The target was the bacterial polyketide biosynthesis acyl-carrier-protein AcpK.

Target sequence: MTVDDIRSLIEQAVRQVVPGIGERRIDASDSLEALGADSMDRADIVMDVLAGMQLRVPLVETFGPRDIGELATRLHALSGQSAQRRG

Starting binder sequence: MTIEEILELAVPVVRRLADRPLAEIGEEIARELRERGVEPLKPRRYPNVVGVRFRRKRDDGSLEEFDVFLDTTDGPYIVLIVLDNRIVARARVQ

Folding the sequences together gives this model.
């Protein structure tokens, strides 16, 4: 699963979770906060994306990224670490 | 209550109830915080994670919402307090 695939999962989850997003363009440089997500919306989004990636990591590991692009990169990196731990 | 005091309340509850379902631990944390004027809102449940949103009154009288997450994905418990989409306190329990 590529970073671009993960970004697509994030965008899909944002459209499902954030009310009023509609057809608004979502860029990699957008923060979830700027798109209207509160902290519980963020948790919903991240958990949804993790499920789509079949990735089991603690929620704490998903904090730090400031925009969607950084979040996708972080989750991609975590997926590599998770494969090692399962193995 | 300060964020630090909230964490200091939550950790002993998690330790005391470590053999209980996450939802029950979250409910006990919510009960204890409510007794101290921190109002719990409806919890959210995920695989291996429970989150509870709370509302507290700051010293200046303004209202502030934050979340407490209990997470068992990577072993015993990680307790997180999240404010404005940032982790403002964390602890690992057992």
């Amino acid at each position: 699963m590529t970073v671009d695939d993960i970004r697509s999962l994030i965008e899909q989850a944002v459209r499902q979770v954030v009310p009023g997003i509609g057809e608004r363009r979502i860029d990699a440089s957008d923060s979830l906060e700027a798109l209207g997500a509160d902290s519980m919306d963020r948790a919903d989004i991240v958990m949804d994306v993790l499920a789509g990636m079949q990735l089991r990591v603690p929620l704490v590991e998903t904090f730090g990224p400031r925009d969607i692009g950084e979040l996708a990169t972080r989750l991609h990196a975590l997926s590599g670490q998770s494969a090692q731990r399962r193995g | 209550m300060t964020i630090e005091e909230i964490l200091e309340l939550a950790v002993p509850v998690v330790r005391r109830l470590a053999d209980r379902p996450l939802a029950e631990i979250g409910e006990e944390i919510a009960r204890e915080l409510r007794e101290r004027g921190v109002e719990p809102l409806k919890p959210r449940r995920y695989p291996n994670v429970v989150g509870v949103r709370f509302r507290r009154k700051r010293d200046d009288g303004s209202l502030e919402e934050f979340d407490v997450f209990l997470d068992t994905t990577d072993g015993p418990y990680i307790v997180l307090i999240v404010l404005d989409n940032r982790i403002v306190a964390r602890a690992r329990v057992q």

All structures and binding outcomes described here were predicted by computation, and none was measured in an experiment.

## Positions 82 and 84

The first binder variant had alanine in place of Val82, which lay against target Phe63, and glutamate in place of Asp84, which grazed target Glu33. Predicted binding was reduced, so the starting design remained the parent. Both contacts persisted, but binder Ile87 lost target Val60. The smaller alanine may have loosened the local packing.

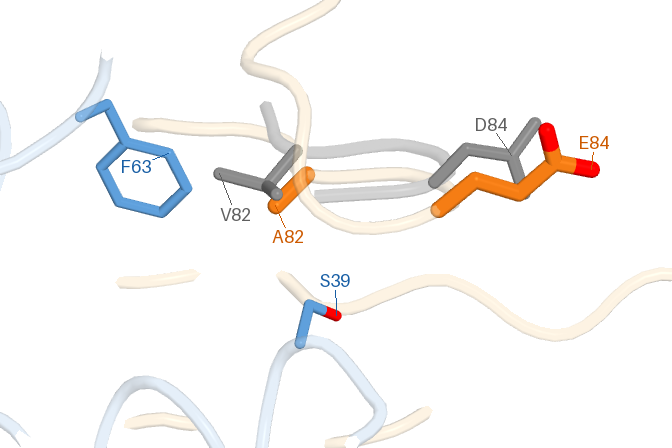
Ala82 and Glu84 with target Ser39 and Phe63; old side chains are gray, new ones orange and target residues blue. Dashes in these pictures mark polar contacts in a single prediction; only those that persist from model to model count as bonds in the text.

## Positions 69 and 78

Methionine in place of Phe69 was paired with lysine in place of Ile78. The phenylalanine had touched target Met40, Ala43 and Leu59, and the isoleucine target Pro58 and Val60. Predicted binding was greatly reduced. Met69 made only glancing contacts and Lys78 lost Val60, suggesting poorer coverage of this nonpolar surface.

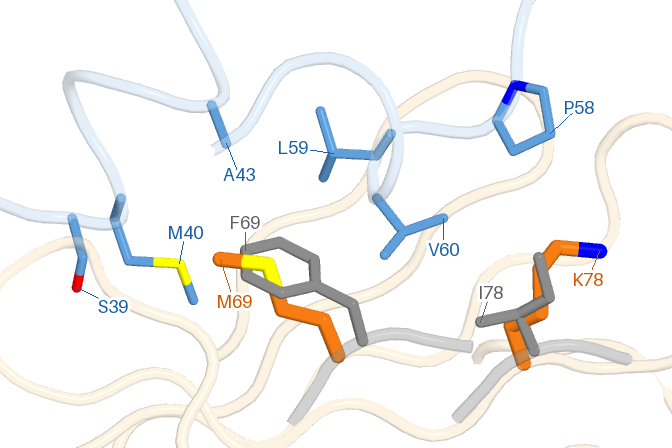
Met69 and Lys78 with target Ser39, Met40, Ala43, Pro58, Leu59 and Val60.

## Positions 53 and 80

Binder Arg53 formed a salt bridge with target Asp38, hydrogen-bonded to Ser39 and touched Met40, while Leu80 met target Val60. With histidine in place of Arg53 and tyrosine in place of Leu80, predicted binding was sharply reduced. His53 kept only Met40, although Tyr80 added target Phe63. Removing positive charge near Asp38 may have contributed.

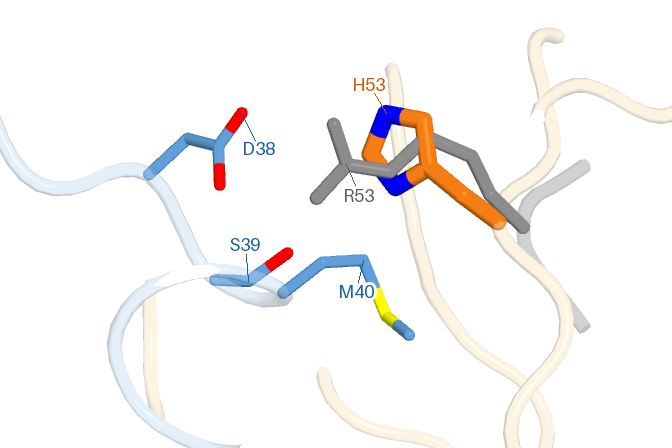
His53 with target Asp38, Ser39 and Met40.

## Positions 87 and 90

Valine stood in place of both Ile87, which touched target Val60 and Phe63, and Arg90, which brushed Val60. Predicted binding was essentially unchanged, and the parent was retained. Val87 lost Val60, but binder Leu80 gained target Leu59, perhaps compensating.

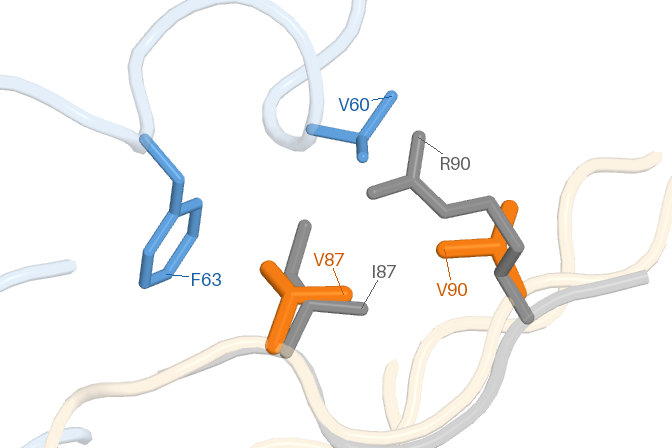
Val87 and Val90 with target Val60 and Phe63.

## Positions 48 and 69

This variant combined glutamine in place of Asn48, which skimmed target Arg56, with methionine in place of Phe69, the ring against target Met40, Ala43 and Leu59. Predicted binding was greatly reduced. No reliable arrangement of the complex emerged, though a second loss involving Met69 suggested that the ring mattered.

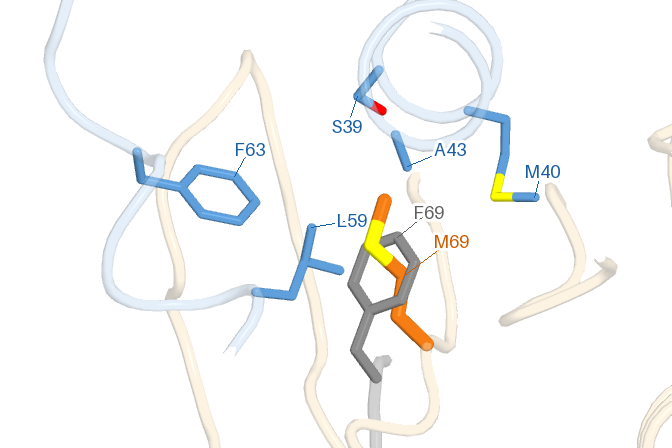
Met69 with target Ser39, Met40, Ala43, Leu59 and Phe63.

## Positions 53 and 82

Glutamine was put in place of Arg53, the partner of target Asp38, Ser39 and Met40, and phenylalanine in place of Val82, beside target Phe63. The pair reduced predicted binding. Phe82 still met Phe63, whereas Gln53 retained only Met40. Binder Lys42 formed a salt bridge with Asp38, possibly offsetting part of the lost charge.

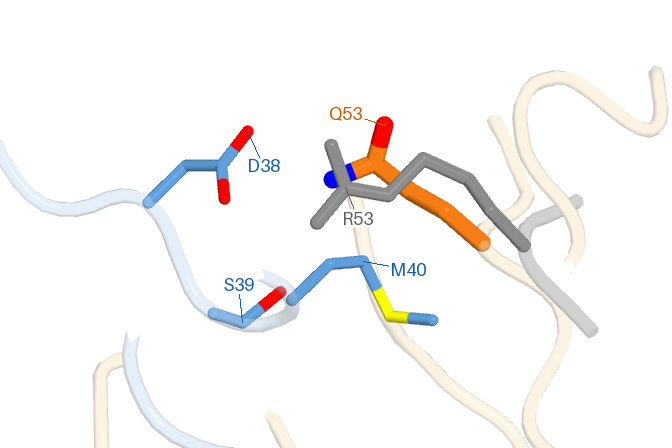
Gln53 with target Asp38, Ser39 and Met40.

## Positions 44 and 69

Binder Arg44 rested on target Met40 and paired with target Asp44, while Phe69 covered target Met40, Ala43 and Leu59. Glutamate in place of Arg44, with tyrosine in place of Phe69, greatly reduced predicted binding. The binder docked differently, with Glu44 near target Glu61 and Tyr69 on target Leu59 and Val60. Repulsion from Asp44 or the added hydroxyl could have disfavored the original arrangement.

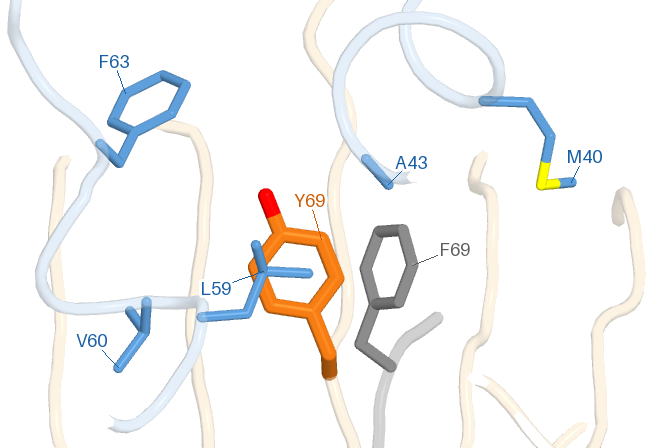
Tyr69 with target Met40, Ala43, Leu59, Val60 and Phe63.

## Positions 73 and 87

Next came arginine in place of Thr73, a loop residue against target Arg56, Val57 and Pro58, and tyrosine in place of Ile87, against target Val60 and Phe63. Predicted binding was strongly reduced. Yet Tyr87 kept both partners, and Arg73, though it lost Pro58, gained target Met47 and hydrogen bonds to the target backbone. The contacts did not readily explain the loss.

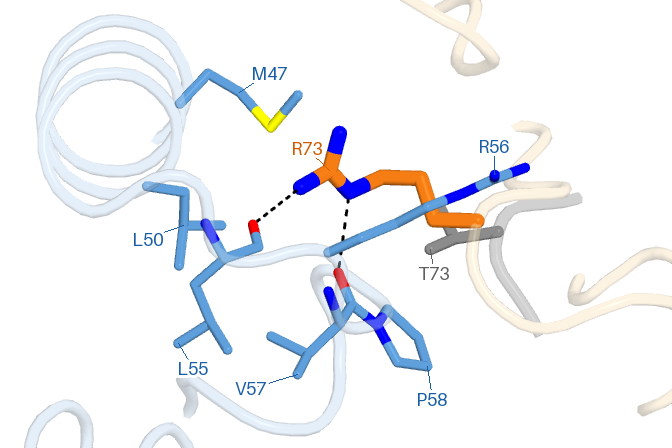
Arg73 with target Met47, Leu55, Arg56, Val57 and Pro58.

## Position 73

Lysine in place of Thr73 was the sole replacement, again opposite target Arg56, Val57 and Pro58. Predicted binding was greatly reduced. Lys73 kept only Pro58 and approached target Arg85, while binder Asp74 and Ile78 lost Pro58. A long, positive side chain probably suited this arginine-flanked site poorly.

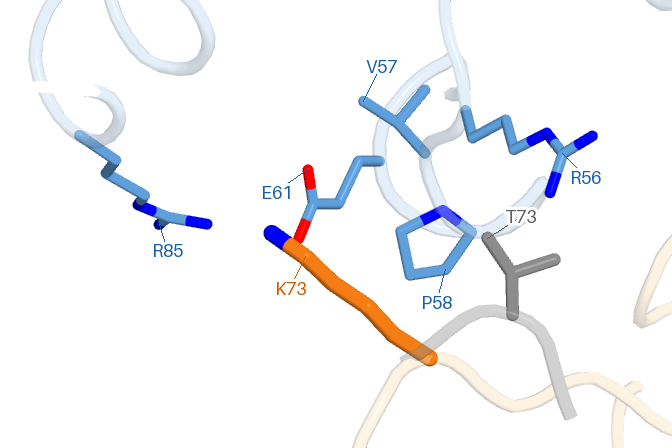
Lys73 with target Arg56, Val57, Pro58, Glu61 and Arg85.

## Position 69

The next variant carried only leucine in place of Phe69, which spanned target Met40, Ala43 and Leu59. A large reduction in predicted binding followed. Leu69 merely grazed Met40 and Leu59. Hydrophobicity alone was apparently insufficient without the reach and flat face of the ring.

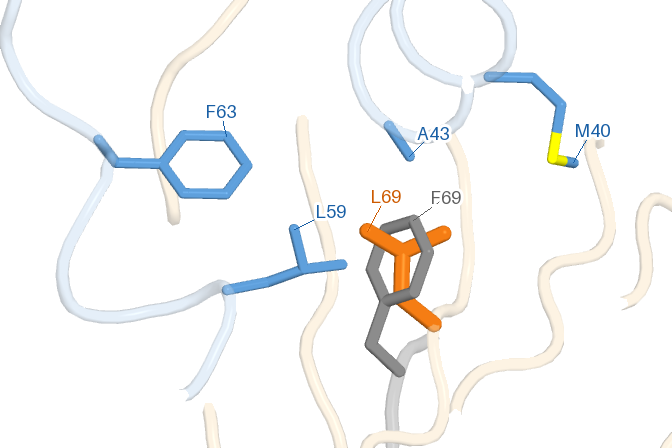
Leu69 with target Met40, Ala43, Leu59 and Phe63.

## Positions 53 and 80 again

Tyrosine in place of Arg53, which engaged target Asp38, Ser39 and Met40, accompanied isoleucine in place of Leu80, which touched target Val60. Predicted binding was sharply reduced. Ile80 kept Val60, but Tyr53 lost the salt bridge and hydrogen bond, and binder Asp67 and Phe69 lost Met40. The neutral ring may have both removed useful charge and disturbed its neighbors.

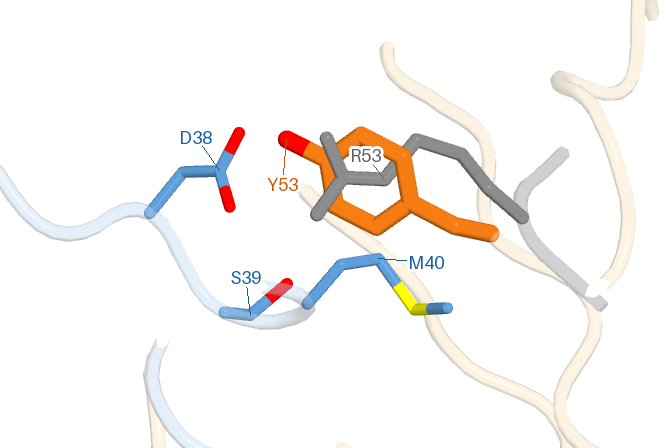
Tyr53 with target Asp38, Ser39 and Met40.

## Positions 44 and 84

Methionine was put in place of Arg44, the partner of target Met40 and Asp44, and valine in place of Asp84, lightly touching target Glu33. Together they greatly reduced predicted binding. Met44 touched target Met40 and Ala43 without a salt bridge, and Val84 still grazed Glu33. Binder Tyr46 lost Ala43, and Arg53 its hydrogen bond to target Ser39. Neither replacement could be blamed separately.

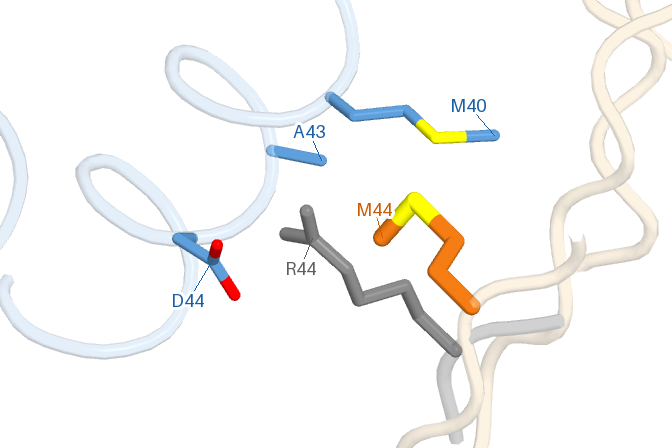
Met44 with target Met40, Ala43 and Asp44.

## Positions 53 and 77

This variant had lysine in place of Arg53, which engaged target Asp38, Ser39 and Met40, and isoleucine in place of Tyr77, which made no consistent target contact. Predicted binding was improved, and both replacements passed into the new parent.

Lys53 kept the Ser39 hydrogen bond and the Met40 contact but not the salt bridge, while Ile77 likewise had no regular partner. Unlike histidine, glutamine and tyrosine, lysine preserved a full positive charge, which may have mattered more than a fixed ion pair. An indirect benefit from Ile77 was also possible.

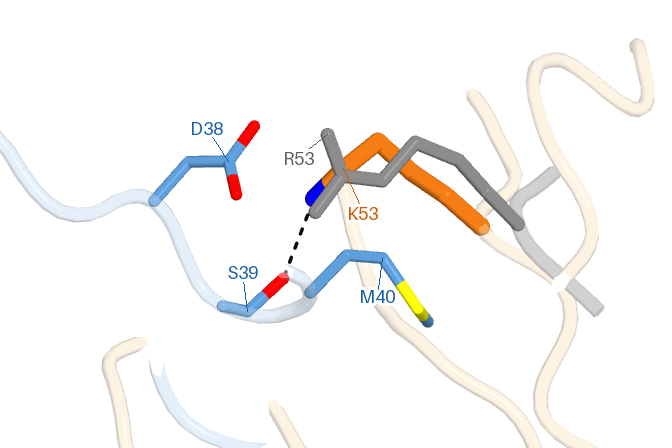
Lys53 with target Asp38, Ser39 and Met40.

## Position 44

Phenylalanine was put in place of Arg44, which still touched target Met40 and paired with target Asp44. Predicted binding was about the same, so the parent kept arginine. Phe44 lay against target Met40, Ala43, Asp44 and Met47, and binder Lys53 gained a salt bridge with target Asp38. These gains plausibly balanced the lost ion pair.

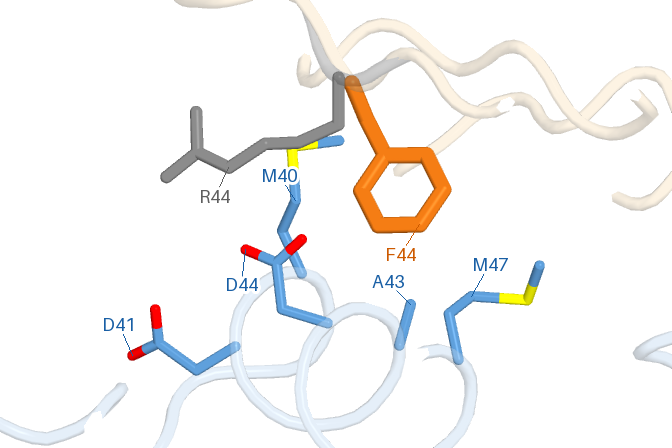
Phe44 with target Met40, Asp41, Ala43, Asp44 and Met47.

## Position 46

Binder Tyr46 lay along target helix residues Ala43, Asp44 and Met47, hydrogen-bonding to the side chain and backbone of Asp44. Tryptophan in place of Tyr46 improved predicted binding, and this variant became the parent.

Trp46 kept all three partners and the side-chain hydrogen bond, while binder Val49 regained contact with Met47. The larger indole probably covered the helix more fully while still offering a hydrogen bond donor.

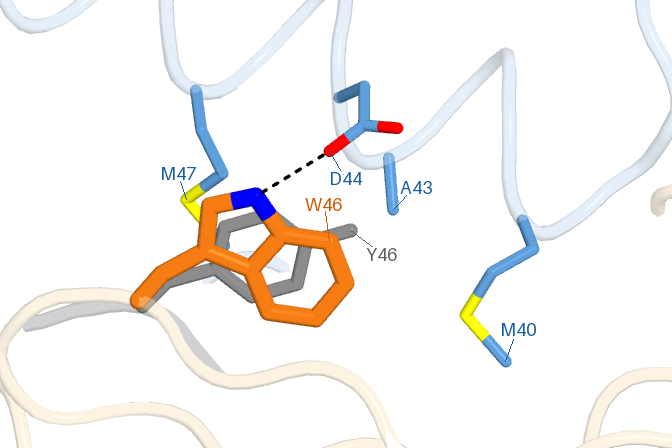
Trp46 with target Met40, Ala43, Asp44 and Met47.

## Positions 44 and 69 again

Tyrosine in place of Arg44, beside target Met40 and Asp44, was combined with arginine in place of Phe69, over target Met40, Ala43 and Leu59. Predicted binding was greatly reduced, and the binder could not be placed reliably. Burying a charge against the nonpolar patch was a likely difficulty.

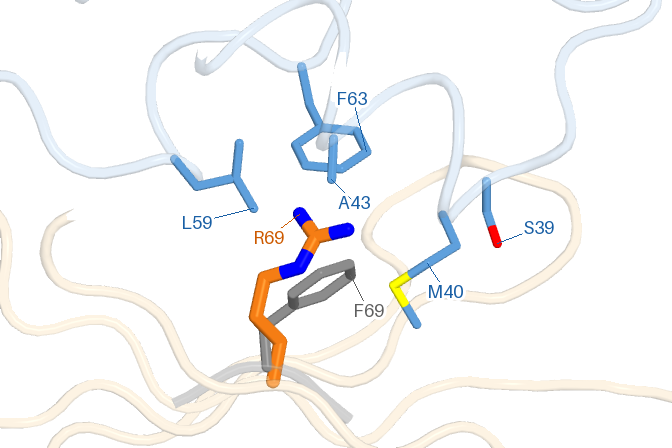
Arg69, overlaid on the parent's pose, with target Ser39, Met40, Ala43, Leu59 and Phe63.

## Position 85

In a binder loop, Asn85 touched target Ser39 and hydrogen-bonded to its backbone. Serine in place of Asn85 left predicted binding effectively unchanged and was not retained. Ser85 only brushed target Phe63, suggesting that the hydrogen bond had contributed little.

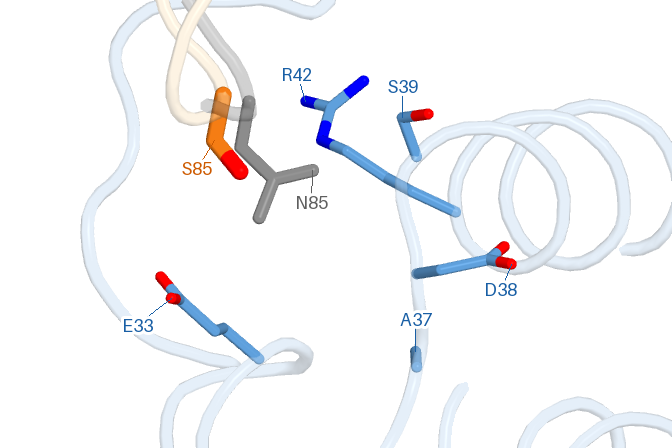
Ser85 with target Glu33, Ala37, Asp38, Ser39 and Arg42.

## Position 71

Valine was put in place of Asp71, which touched target Pro58 and hydrogen-bonded to the backbone of target Leu59. Predicted binding was sharply reduced. Val71 had no consistent partner, and binder Thr73 lost target Arg56, Val57 and Pro58. The aspartate's hydrogen bond, impossible for a valine side chain, probably anchored the adjoining loop.

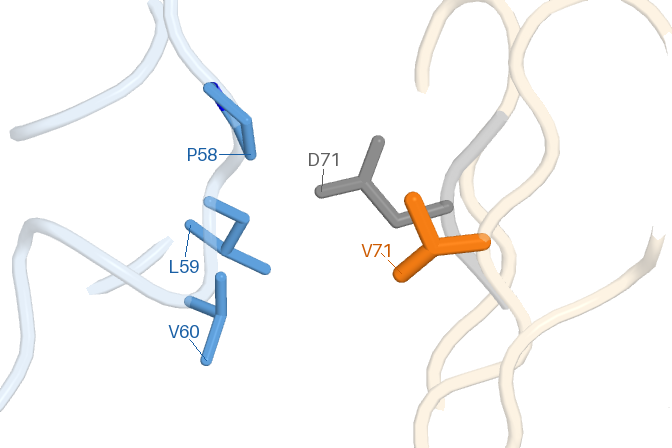
Val71 with target Pro58, Leu59 and Val60.

## The resulting design

The best design carried Trp46, Lys53 and Ile77, and its predicted binding was greatly improved over the start.

Final binder sequence: MTIEEILELAVPVVRRLADRPLAEIGEEIARELRERGVEPLKPRRWPNVVGVKFRRKRDDGSLEEFDVFLDTTDGPIIVLIVLDNRIVARARVQ

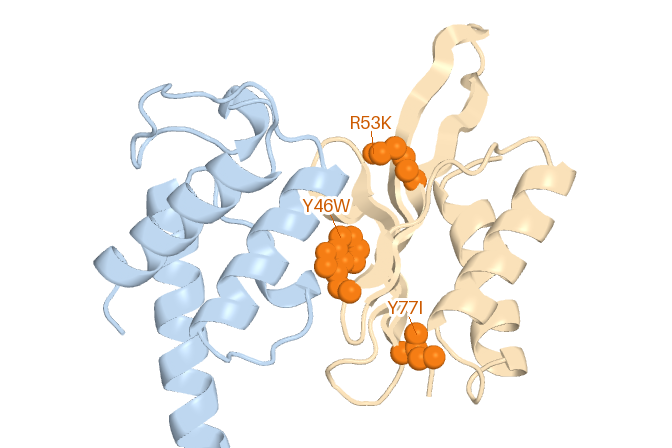
The final complex, with the target pale blue, the binder pale orange and side chains differing from the start as orange spheres.

The predictions favored a binder sheet presenting two aromatic residues: phenylalanine at 69 across target Met40, Ala43 and Leu59, and tryptophan at 46 along target Ala43, Asp44 and Met47. They also favored aspartate at 71 to bond with the target backbone, compact threonine at 73 beside target Pro58 and, on evidence from paired replacements only, a positive side chain at 53 near target Asp38.

Binder Leu80, Val82 and Ile87 supplied nonpolar cover for target Val60 and Phe63. Position 44 accepted arginine or phenylalanine, and position 85 asparagine or serine. The changes to avoid, by these predictions, were replacing Phe69, removing the hydrogen bond acceptor at 71, putting a long positive side chain at 73 and, less certainly, neutralizing position 53.